Mutations in a minibinder against a Thermococcus PIN domain protein

The target is a putative nucleic acid-binding protein from Thermococcus that contains a PIN domain.

Target sequence: MDRVMIDSNVILKHLFGEWNISELLALTEPYYNDIVYSEVLYLIIRNETGERPFTLKKKPELVVKSSPALKPALRLFEVLNYSPISEHTLWEAEGLIESYGLLPGDAIILANCIEMGLDALLTWDSDILRLNGEIPKCRITTPAEYLQSL

Starting binder sequence: SEAREREKRRVVALMILAIKLIKESDDPAKKRLLSGRLFEKADYFLSELGDAEAFEYVLEIAREQLGRSPNPQNRAAYRELKRRFERWLRSQ

Structure prediction before any mutation:
């Protein structure tokens, strides 16, 4: 059974009803890390409040008021494996930024996938997908393509 | 430990999800793939977490959803899951 890192946008599309993750969860050993967790929760808060980052920072009561909307995401994370980030992960992420121009969050997600020896990173992000074939032993594919290949 | 109990809940939830998807699928090839993954999770749960009561809960859901199904492939998946539990019990 493949061990797969689930990018933030895969979780978000599921939560917003755009692409159902259930088969992926049943057919793999799914993983997430701190970056994925933080990005998912932050975007739910943004979507729920409709506010810019500056406004949310100035008005924490809006974040509190939006927190019930986090429940579906928190329940989903309960069925995923946590992939711990280490200092070595951060050193590998620096290398990915320098080599491929990945933004730091994406670099840490990919570096964590590589360090943990995961079989694939599943994402909808074309900036990450273009690296498929560049990273030995870690496929980078869409969730749909992954399921179609089984 | 709390980490161990959390892991049990996670794997139980995923086995139940697989059982539901096996029942709902109309594709025999997909049922076989889902069943294989269900058995892998079951073997992991029994060998590493070893919670007979929690697994009996999973089996009761499988009996109702797959064991009573008119589809023979679903019934076979239930019987195989039960066989793995019984084998594990004998090894304890």
């Amino acid at each position: 059974m493949d061990r797969v890192m689930i990018d933030s946008n895969v979780i978000l599309k599921h939560l917003f009803g755009e692409w159902n993750i259930s088969e992926l969860l049943a057919l793999t050993e799914p993983y997430y890390n701190d970056i994925v967790y933080s990005e998912v929760l932050y975007l739910i808060i943004r979507n729920e409040t409709g506010e810019r980052p500056f406004t949310l920072k100035k008005k924490p009561e809006l974040v509190v008021k939006s927190s019930p909307a986090l429940k579906p995401a928190l329940r989903l994370f309960e069925v995923l494996n946590y992939s711990p980030i280490s200092e070595h992960t951060l050193w590998e992420a620096e290398g990915l930024i320098e080599s491929y121009g990945l933004l730091p969050g994406d670099a840490i997600i990919l570096a964590n996938c590589i360090e943990m020896g995961l079989d694939a990173l599943l994402t909808w992000d074309s900036d990450i997908l273009r690296l498929n074939g560049e990273i030995p032993k870690c496929r980078i594919t869409t969730p749909a393509e992954y399921l179609q290949s089984l | 430990s709390e980490a161990r109990e959390r892991e049990k809940r996670r794997v139980v939830a995923l086995m139940i999800l697989a059982i539901k998807l096996i029942k709902e699928s109309d594709d025999p090839a997909k049922k076989r793939l889902l069943s294989g993954r269900l058995f892998e999770k079951a073997d992991y749960f029994l060998s590493e977490l070893g919670d007979a009561e929690a697994f009996e809960y999973v089996l009761e859901i499988a009996r109702e959803q797959l064991g009573r199904s008119p589809n023979p492939q679903n019934r076979a998946a239930y019987r195989e899951l039960k066989r793995r539990f019984e084998r594990w019990l004998r090894s304890q």

All structures and mutation effects described here come from computation, and none has been measured in an experiment.

1. The binder mutations Ala13Val and Arg37Leu rank far lower than the starting design, which remains the incumbent. Binder Ala13 only grazes target Val79, whereas Arg37 lies against target Met1 and Leu27 and hydrogen-bonds to the Leu27 backbone. Leucine cannot form that bond, but the variant has no reliably modelled placement, and either mutation could be responsible.

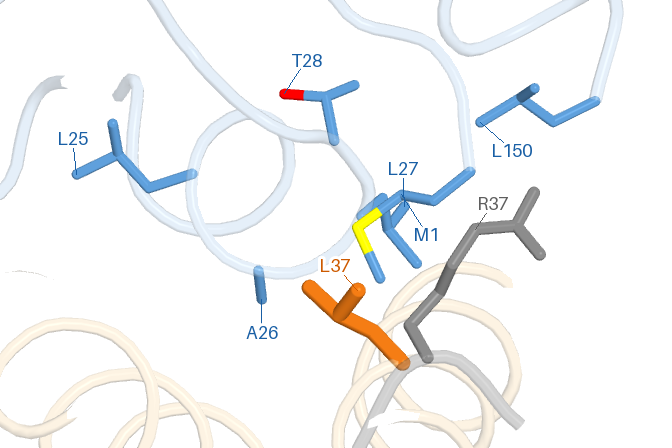
Arg37Leu overlaid on the earlier pose near target Met1 and Leu27, with the old side chain gray, the new one orange and target residues blue. Here and below, any dashes link polar atoms that lie close in one sampled model; the text follows the consensus of the predictions, so the two can differ.

2. Lys30Glu makes a much poorer predicted binder. In the incumbent, Lys30 on binder helix 2 rests against target Glu23 and forms a salt bridge with it. The mutation puts a negative charge beside that carboxylate, so the loss probably reflects attraction turning into repulsion.

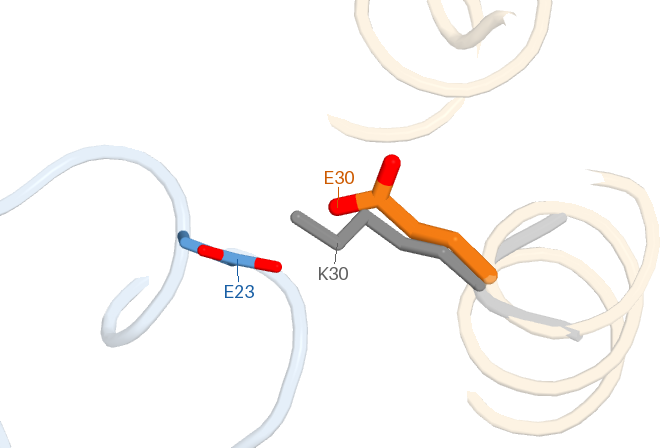
Lys30Glu beside target Glu23.

3. With Leu14Lys, the modelled interaction gets much weaker. Leu14 on binder helix 1 makes hydrophobic contact with target Leu25 and Val79. Lysine instead hydrogen-bonds to the target backbone at Leu25 and Thr28 and pairs with target Glu29. Meanwhile, binder Glu40 loses its packing against target Met1, and binder Lys41 loses its contact with target Ala26 and its bond to Thr28. The new polar contacts apparently cannot repay the lost packing and the disturbance to neighbours.

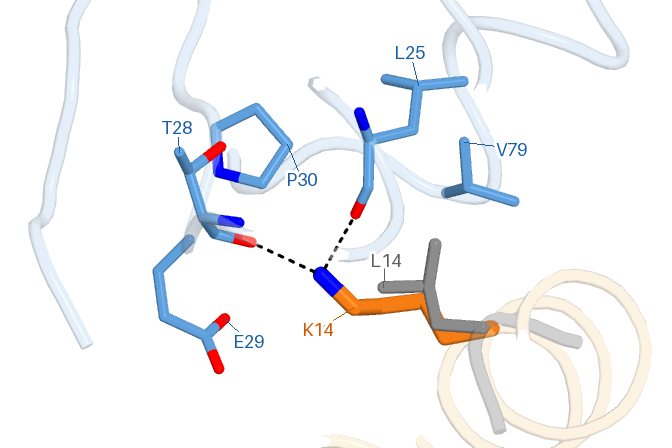
Leu14Lys among target Leu25, Thr28, Glu29 and Val79.

4. Ala13Val with Lys41Tyr scores far below the incumbent. Lys41 on binder helix 2 touches target Met1 and Ala26, hydrogen-bonds to the Thr28 backbone and forms a salt bridge with Glu29. Tyrosine removes the charge and adds a rigid ring, a plausible mismatch for this site. However, the variant cannot be placed with confidence and shares Ala13Val with round 1, so the cause stays open.

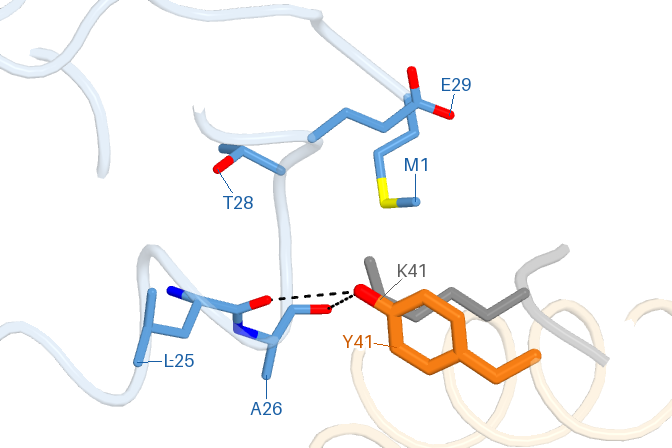
Lys41Tyr with target Met1, Ala26, Thr28 and Glu29.

5. The predicted effect of Glu7Asp, Lys23Ala and Ser47Asp is positive, and all three enter the incumbent. Binder Glu7 only brushes target Asn81, and the shorter aspartate makes no lasting contact. Binder positions 23 and 47 have no stable contact with the target before or after, and binder Lys41 loses its salt bridge to target Glu29. The contacts do not explain the gain.

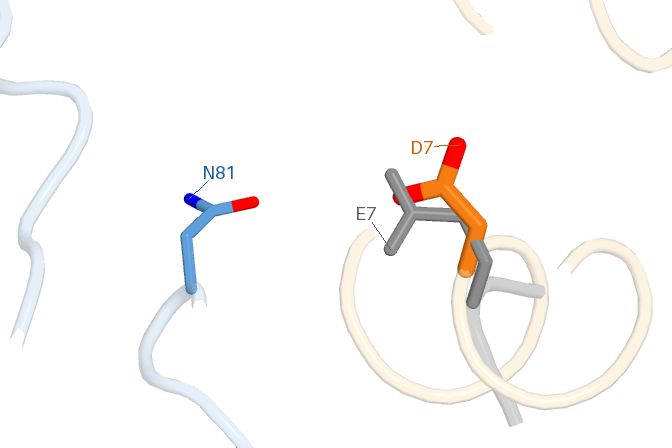
Glu7Asp near target Asn81.

6. Ala18Ser with Lys41Arg ranks higher, and both mutations are carried forward. Binder residue 18 stays in marginal contact with target Ala26. Where lysine hydrogen-bonds to the target backbone at Thr28, Arg41 also reaches that of Leu25 and Ala26, although it gives up packing against target Met1. Binder Arg10 also loses contact with target Leu80. The broad guanidinium group can donate to several carbonyls at once, which probably suits this stretch of backbone, but the round does not separate the mutations.

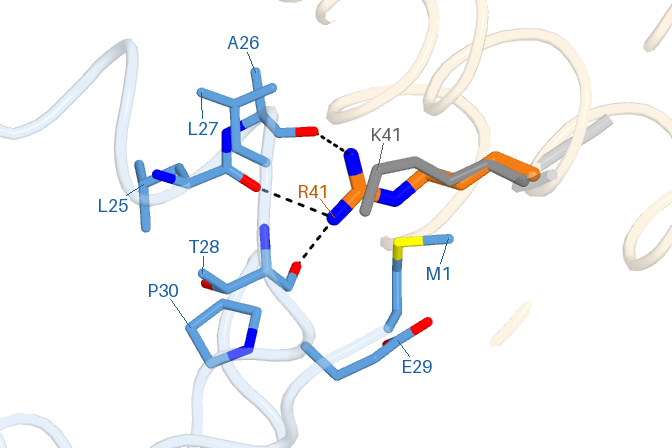
Lys41Arg with target Met1 and the target segment from Leu25 to Pro30.

7. Leu17Val, Lys30Trp and Leu33Val together give a poorer predicted binder. Both valines reach less far: binder residue 17 keeps target Ser22 but loses Leu25, and residue 33 goes from packing against target Leu27 and Leu150 to skimming Leu27. Binder Trp30 covers target Glu23, Leu27 and Leu150, with a hydrogen bond to Glu23 replacing the salt bridge. Binder Arg41 also stops packing against target Ala26. The added ring seems not to offset these losses.

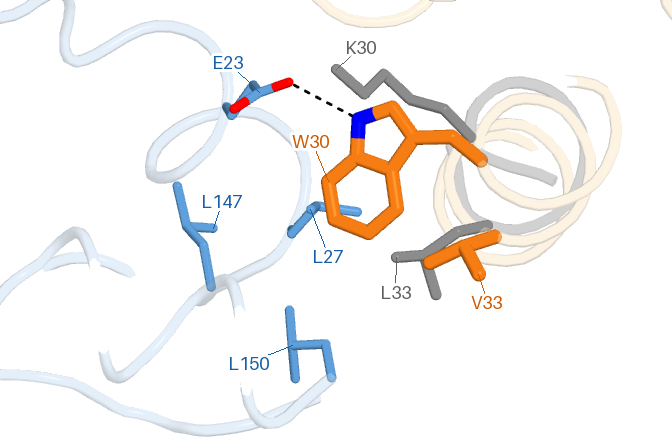
Lys30Trp and Leu33Val with target Glu23, Leu27, Leu147 and Leu150.

8. Asp7Glu, Ser18Gly and Arg90Ala leave the ranking about level and are not kept. Binder Glu7 regains a faint contact with target Asn81, and Gly18 is as marginal to target Ala26 as serine. Position 90, on binder helix 4, has no lasting target contact in either form. The result fits the peripheral location of all three sites.

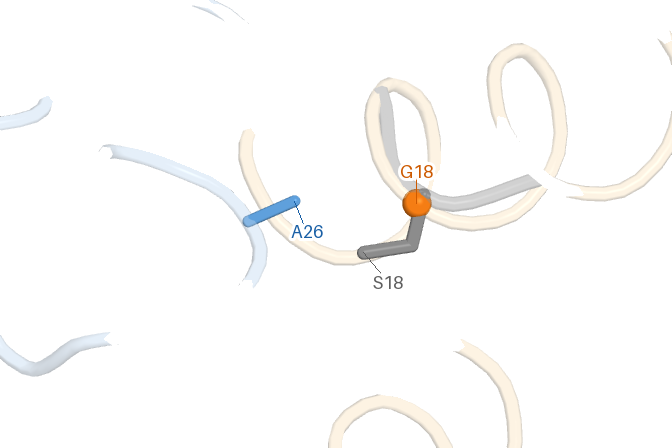
Ser18Gly next to target Ala26.

9. Ser18Ala with Phe39Tyr scores about the same as the incumbent, which stands. Binder residue 18 again only grazes target Ala26, and neither aromatic side chain at binder position 39 engages the target. Since the serine can be reverted here without evident cost, Lys41Arg is the likelier source of the gain in round 6.

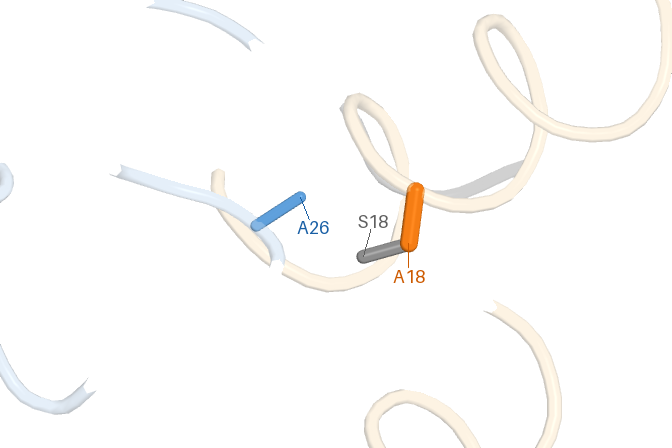
Ser18Ala next to target Ala26.

10. The predicted effect of Arg10Phe, Leu17Phe and Glu40Met is strongly negative. In the incumbent, Arg10 pairs with target Glu29 and leans on Val79, Leu17 meets target Ser22 and Leu25, and Glu40 lies against target Met1. The variant removes two charges and adds two rings to helix 1. Lost charge pairing or crowding could matter, but no dependable complex is predicted to distinguish them.

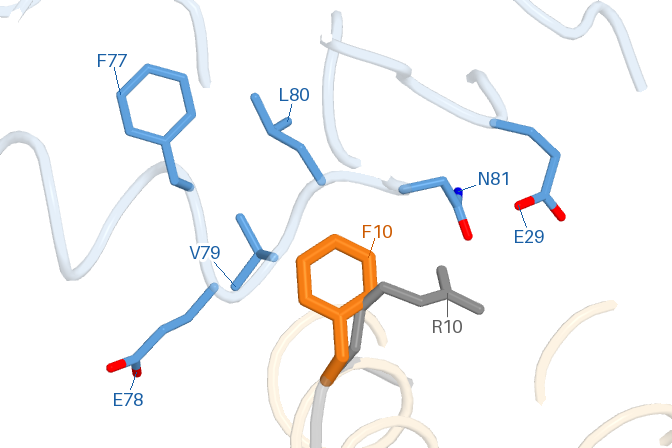
Arg10Phe overlaid on the earlier pose near target Glu29, Val79, Leu80 and Asn81.

11. Tyr44Arg makes the modelled interaction stronger and joins the incumbent. The tyrosine, on binder helix 2, has no stable target contact, whereas the long, positive arginine forms a salt bridge with target Glu29. Binder Arg10 gives up its own bridge to Glu29 and settles against target Leu80. Binder Glu40 gains a hydrogen bond to the target Met1 backbone, while Arg41 loses packing against target Ala26. The gain belongs to this single mutation, though it may arise partly through these rearrangements.

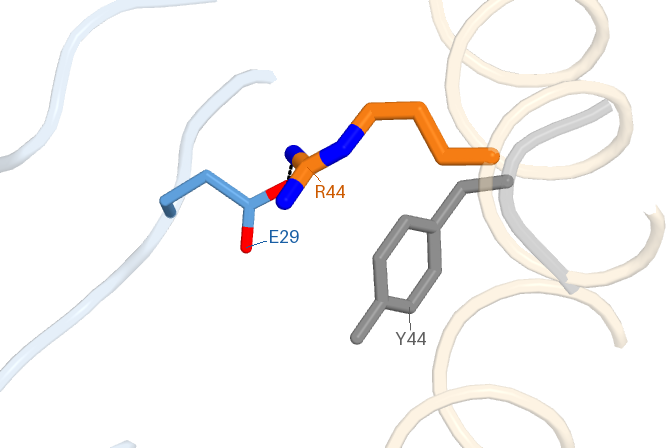
Tyr44Arg beside target Glu29.

12. Glu40Arg with Arg44Leu ranks lower. Binder Arg40 still touches target Met1 but lacks the glutamate's hydrogen bond to its backbone. Uncharged Leu44 loses the salt bridge to target Glu29, and binder Arg41 loses its bond to the target Leu25 backbone. Each mutation removes a polar contact, so both may contribute.

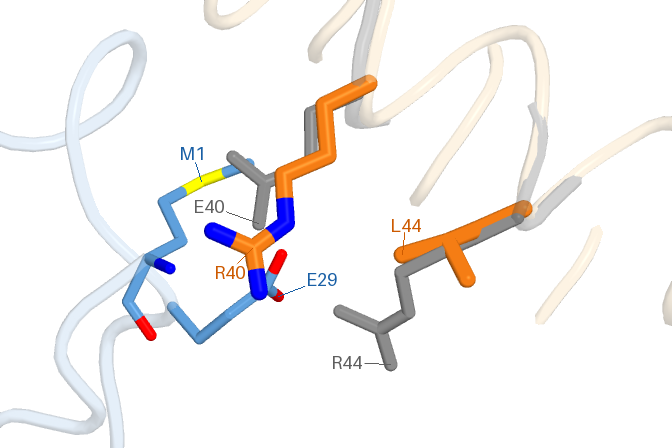
Glu40Arg and Arg44Leu with target Met1 and Glu29.

13. Arg37Lys with Arg44His has a roughly neutral predicted effect, and the incumbent is retained. Binder Lys37 preserves the packing against target Met1 and Leu27 without the backbone hydrogen bond, suggesting that a long, positive side chain matters more than that bond. His44 does not hold target Glu29, but binder Arg10 resumes its salt bridge there, which may compensate.

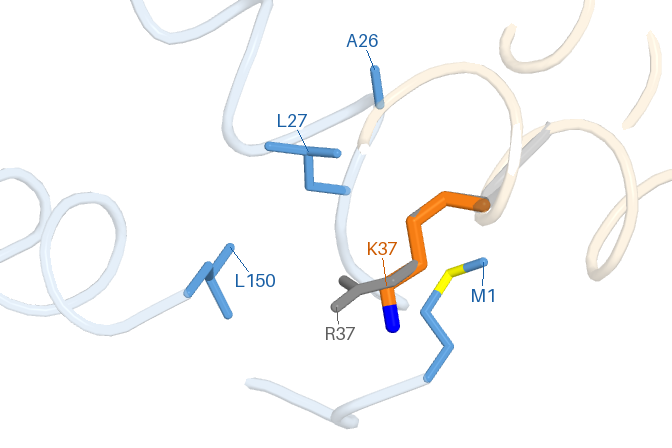
Arg37Lys with target Met1, Ala26, Leu27 and Leu150.

14. Leu14Met, Leu33Phe and Arg37Val score far below the incumbent. All three alter packing residues of the binder: Leu14 against target Leu25 and Val79, Leu33 against target Leu27 and Leu150, and Arg37 against target Met1 and Leu27. The variant finds no trustworthy position on the target. As in round 1, a shorter hydrophobic residue at binder position 37 accompanies a large loss, but neither round isolates it.

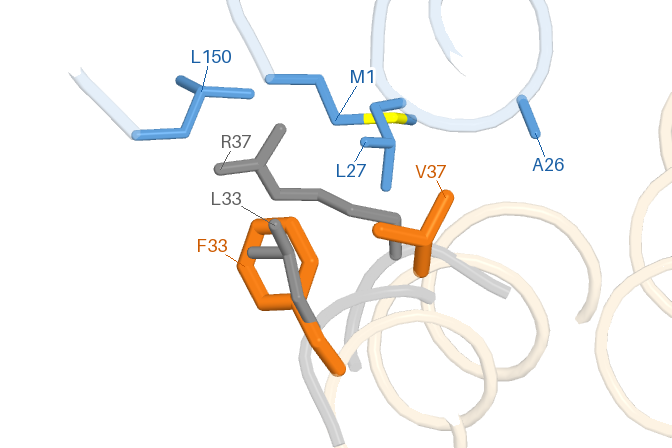
Arg37Val and Leu33Phe with target Met1, Ala26, Leu27 and Leu150.

15. Leu21Phe alone yields a much poorer predicted binder. Phenylalanine on binder helix 1 lies against target Ser22 and Glu23 just as leucine does, and binder Ser18 even gains a hydrogen bond to the target Ala26 backbone. These contacts do not account for the drop, although the larger, flat ring may fit the target helix less well.

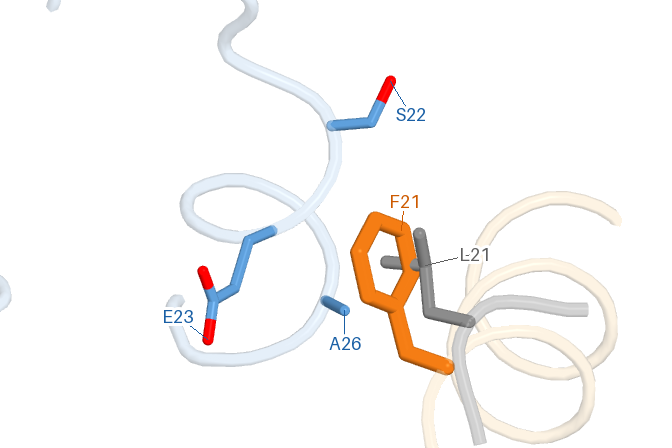
Leu21Phe with target Ser22, Glu23 and Ala26.

16. With Leu14Tyr and Arg41Met, the modelled interaction weakens sharply. Binder Tyr14 keeps target Leu25 and Val79, adds Pro30 and hydrogen-bonds to the Val79 backbone. In the incumbent, Arg41 touches target Met1, bonds to the backbone of Leu25, Ala26 and Thr28, and pairs with Glu29. Methionine, with no charge or side-chain donor, retains none of this. Binder Arg10 also loses packing against target Leu80 and Asn81, and Arg37 its bond to target Leu27. Arg41Met is the likelier cause, though the tyrosine may contribute.

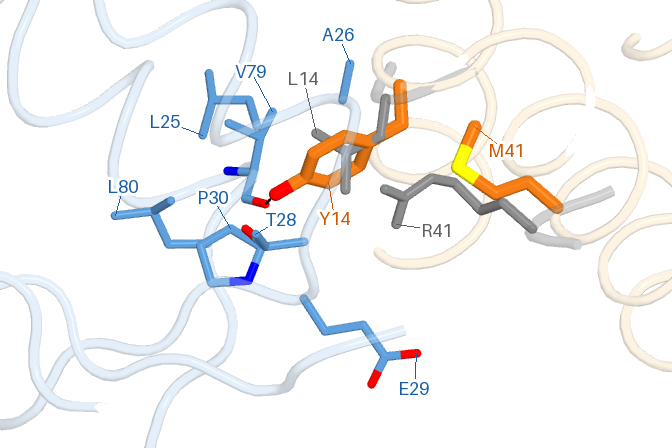
Leu14Tyr and Arg41Met with target Leu25, Ala26, Thr28, Glu29, Pro30 and Val79.

17. Ser18Ala with Arg41Gln ranks far lower, leaving the incumbent unchanged. Binder Ala18 still only brushes target Ala26, while Gln41 makes no persistent contact. Binder Arg10 shifts from target Leu80 and Asn81 to Glu78, and the backbone bond made by Arg37 moves from target Leu27 to Thr28. Because Ser18Ala is tolerated in round 9, the loss points to position 41. Glutamine can donate hydrogen bonds but apparently lacks the reach and charge needed there.

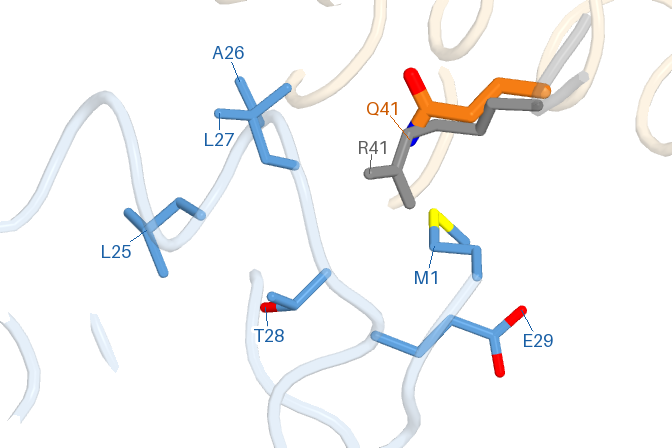
Arg41Gln with target Met1, Leu25, Ala26, Thr28 and Glu29.

The best design is the incumbent from round 11, which carries Glu7Asp, Ala18Ser, Lys23Ala, Lys41Arg, Tyr44Arg and Ser47Asp. It ranks far higher than the starting design, and its interface is predicted with confidence.

Final binder sequence: SEARERDKRRVVALMILSIKLIAESDDPAKKRLLSGRLFERADRFLDELGDAEAFEYVLEIAREQLGRSPNPQNRAAYRELKRRFERWLRSQ

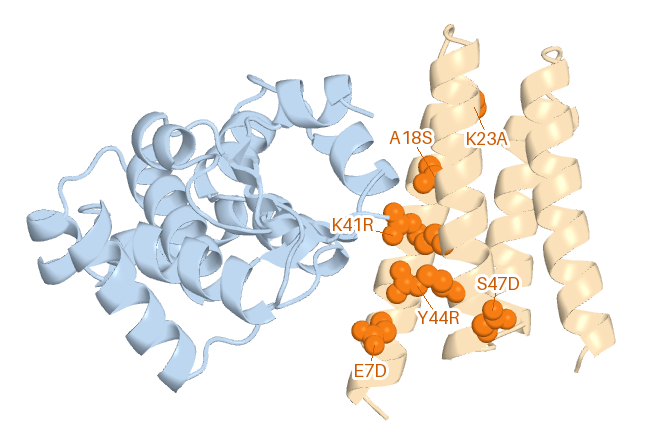
The final complex, with the target pale blue, the binder pale orange and side chains that differ from the start shown as orange spheres.

The predictions favor a binder whose helix 2 presents long, positive side chains to the target segment from Glu23 to Glu29. Arginine is preferred at binder position 41, where it meets both target backbone carbonyls and Glu29. Binder Arg44 improves on tyrosine and also pairs with target Glu29, although histidine is tolerated alongside Lys37. Binder Lys30 complements target Glu23, and either arginine or lysine at position 37 can lie along target Met1 and Leu27. Binder Glu40 and Arg10 add hydrogen bonds to target Met1 and Asn81, respectively, but neither is tested alone.

The favored design also keeps leucines at binder positions 14, 17, 21, 33 and 34, covering target Ser22, Glu23, Leu25, Leu27, Val79 and Leu150. Single mutations argue against lysine at binder position 14, phenylalanine at 21 and a negative charge at 30. Combined mutations argue, less directly, against uncharged residues at 41, shorter hydrophobic residues at 37 and trimming the leucines at 17 and 33 to valine.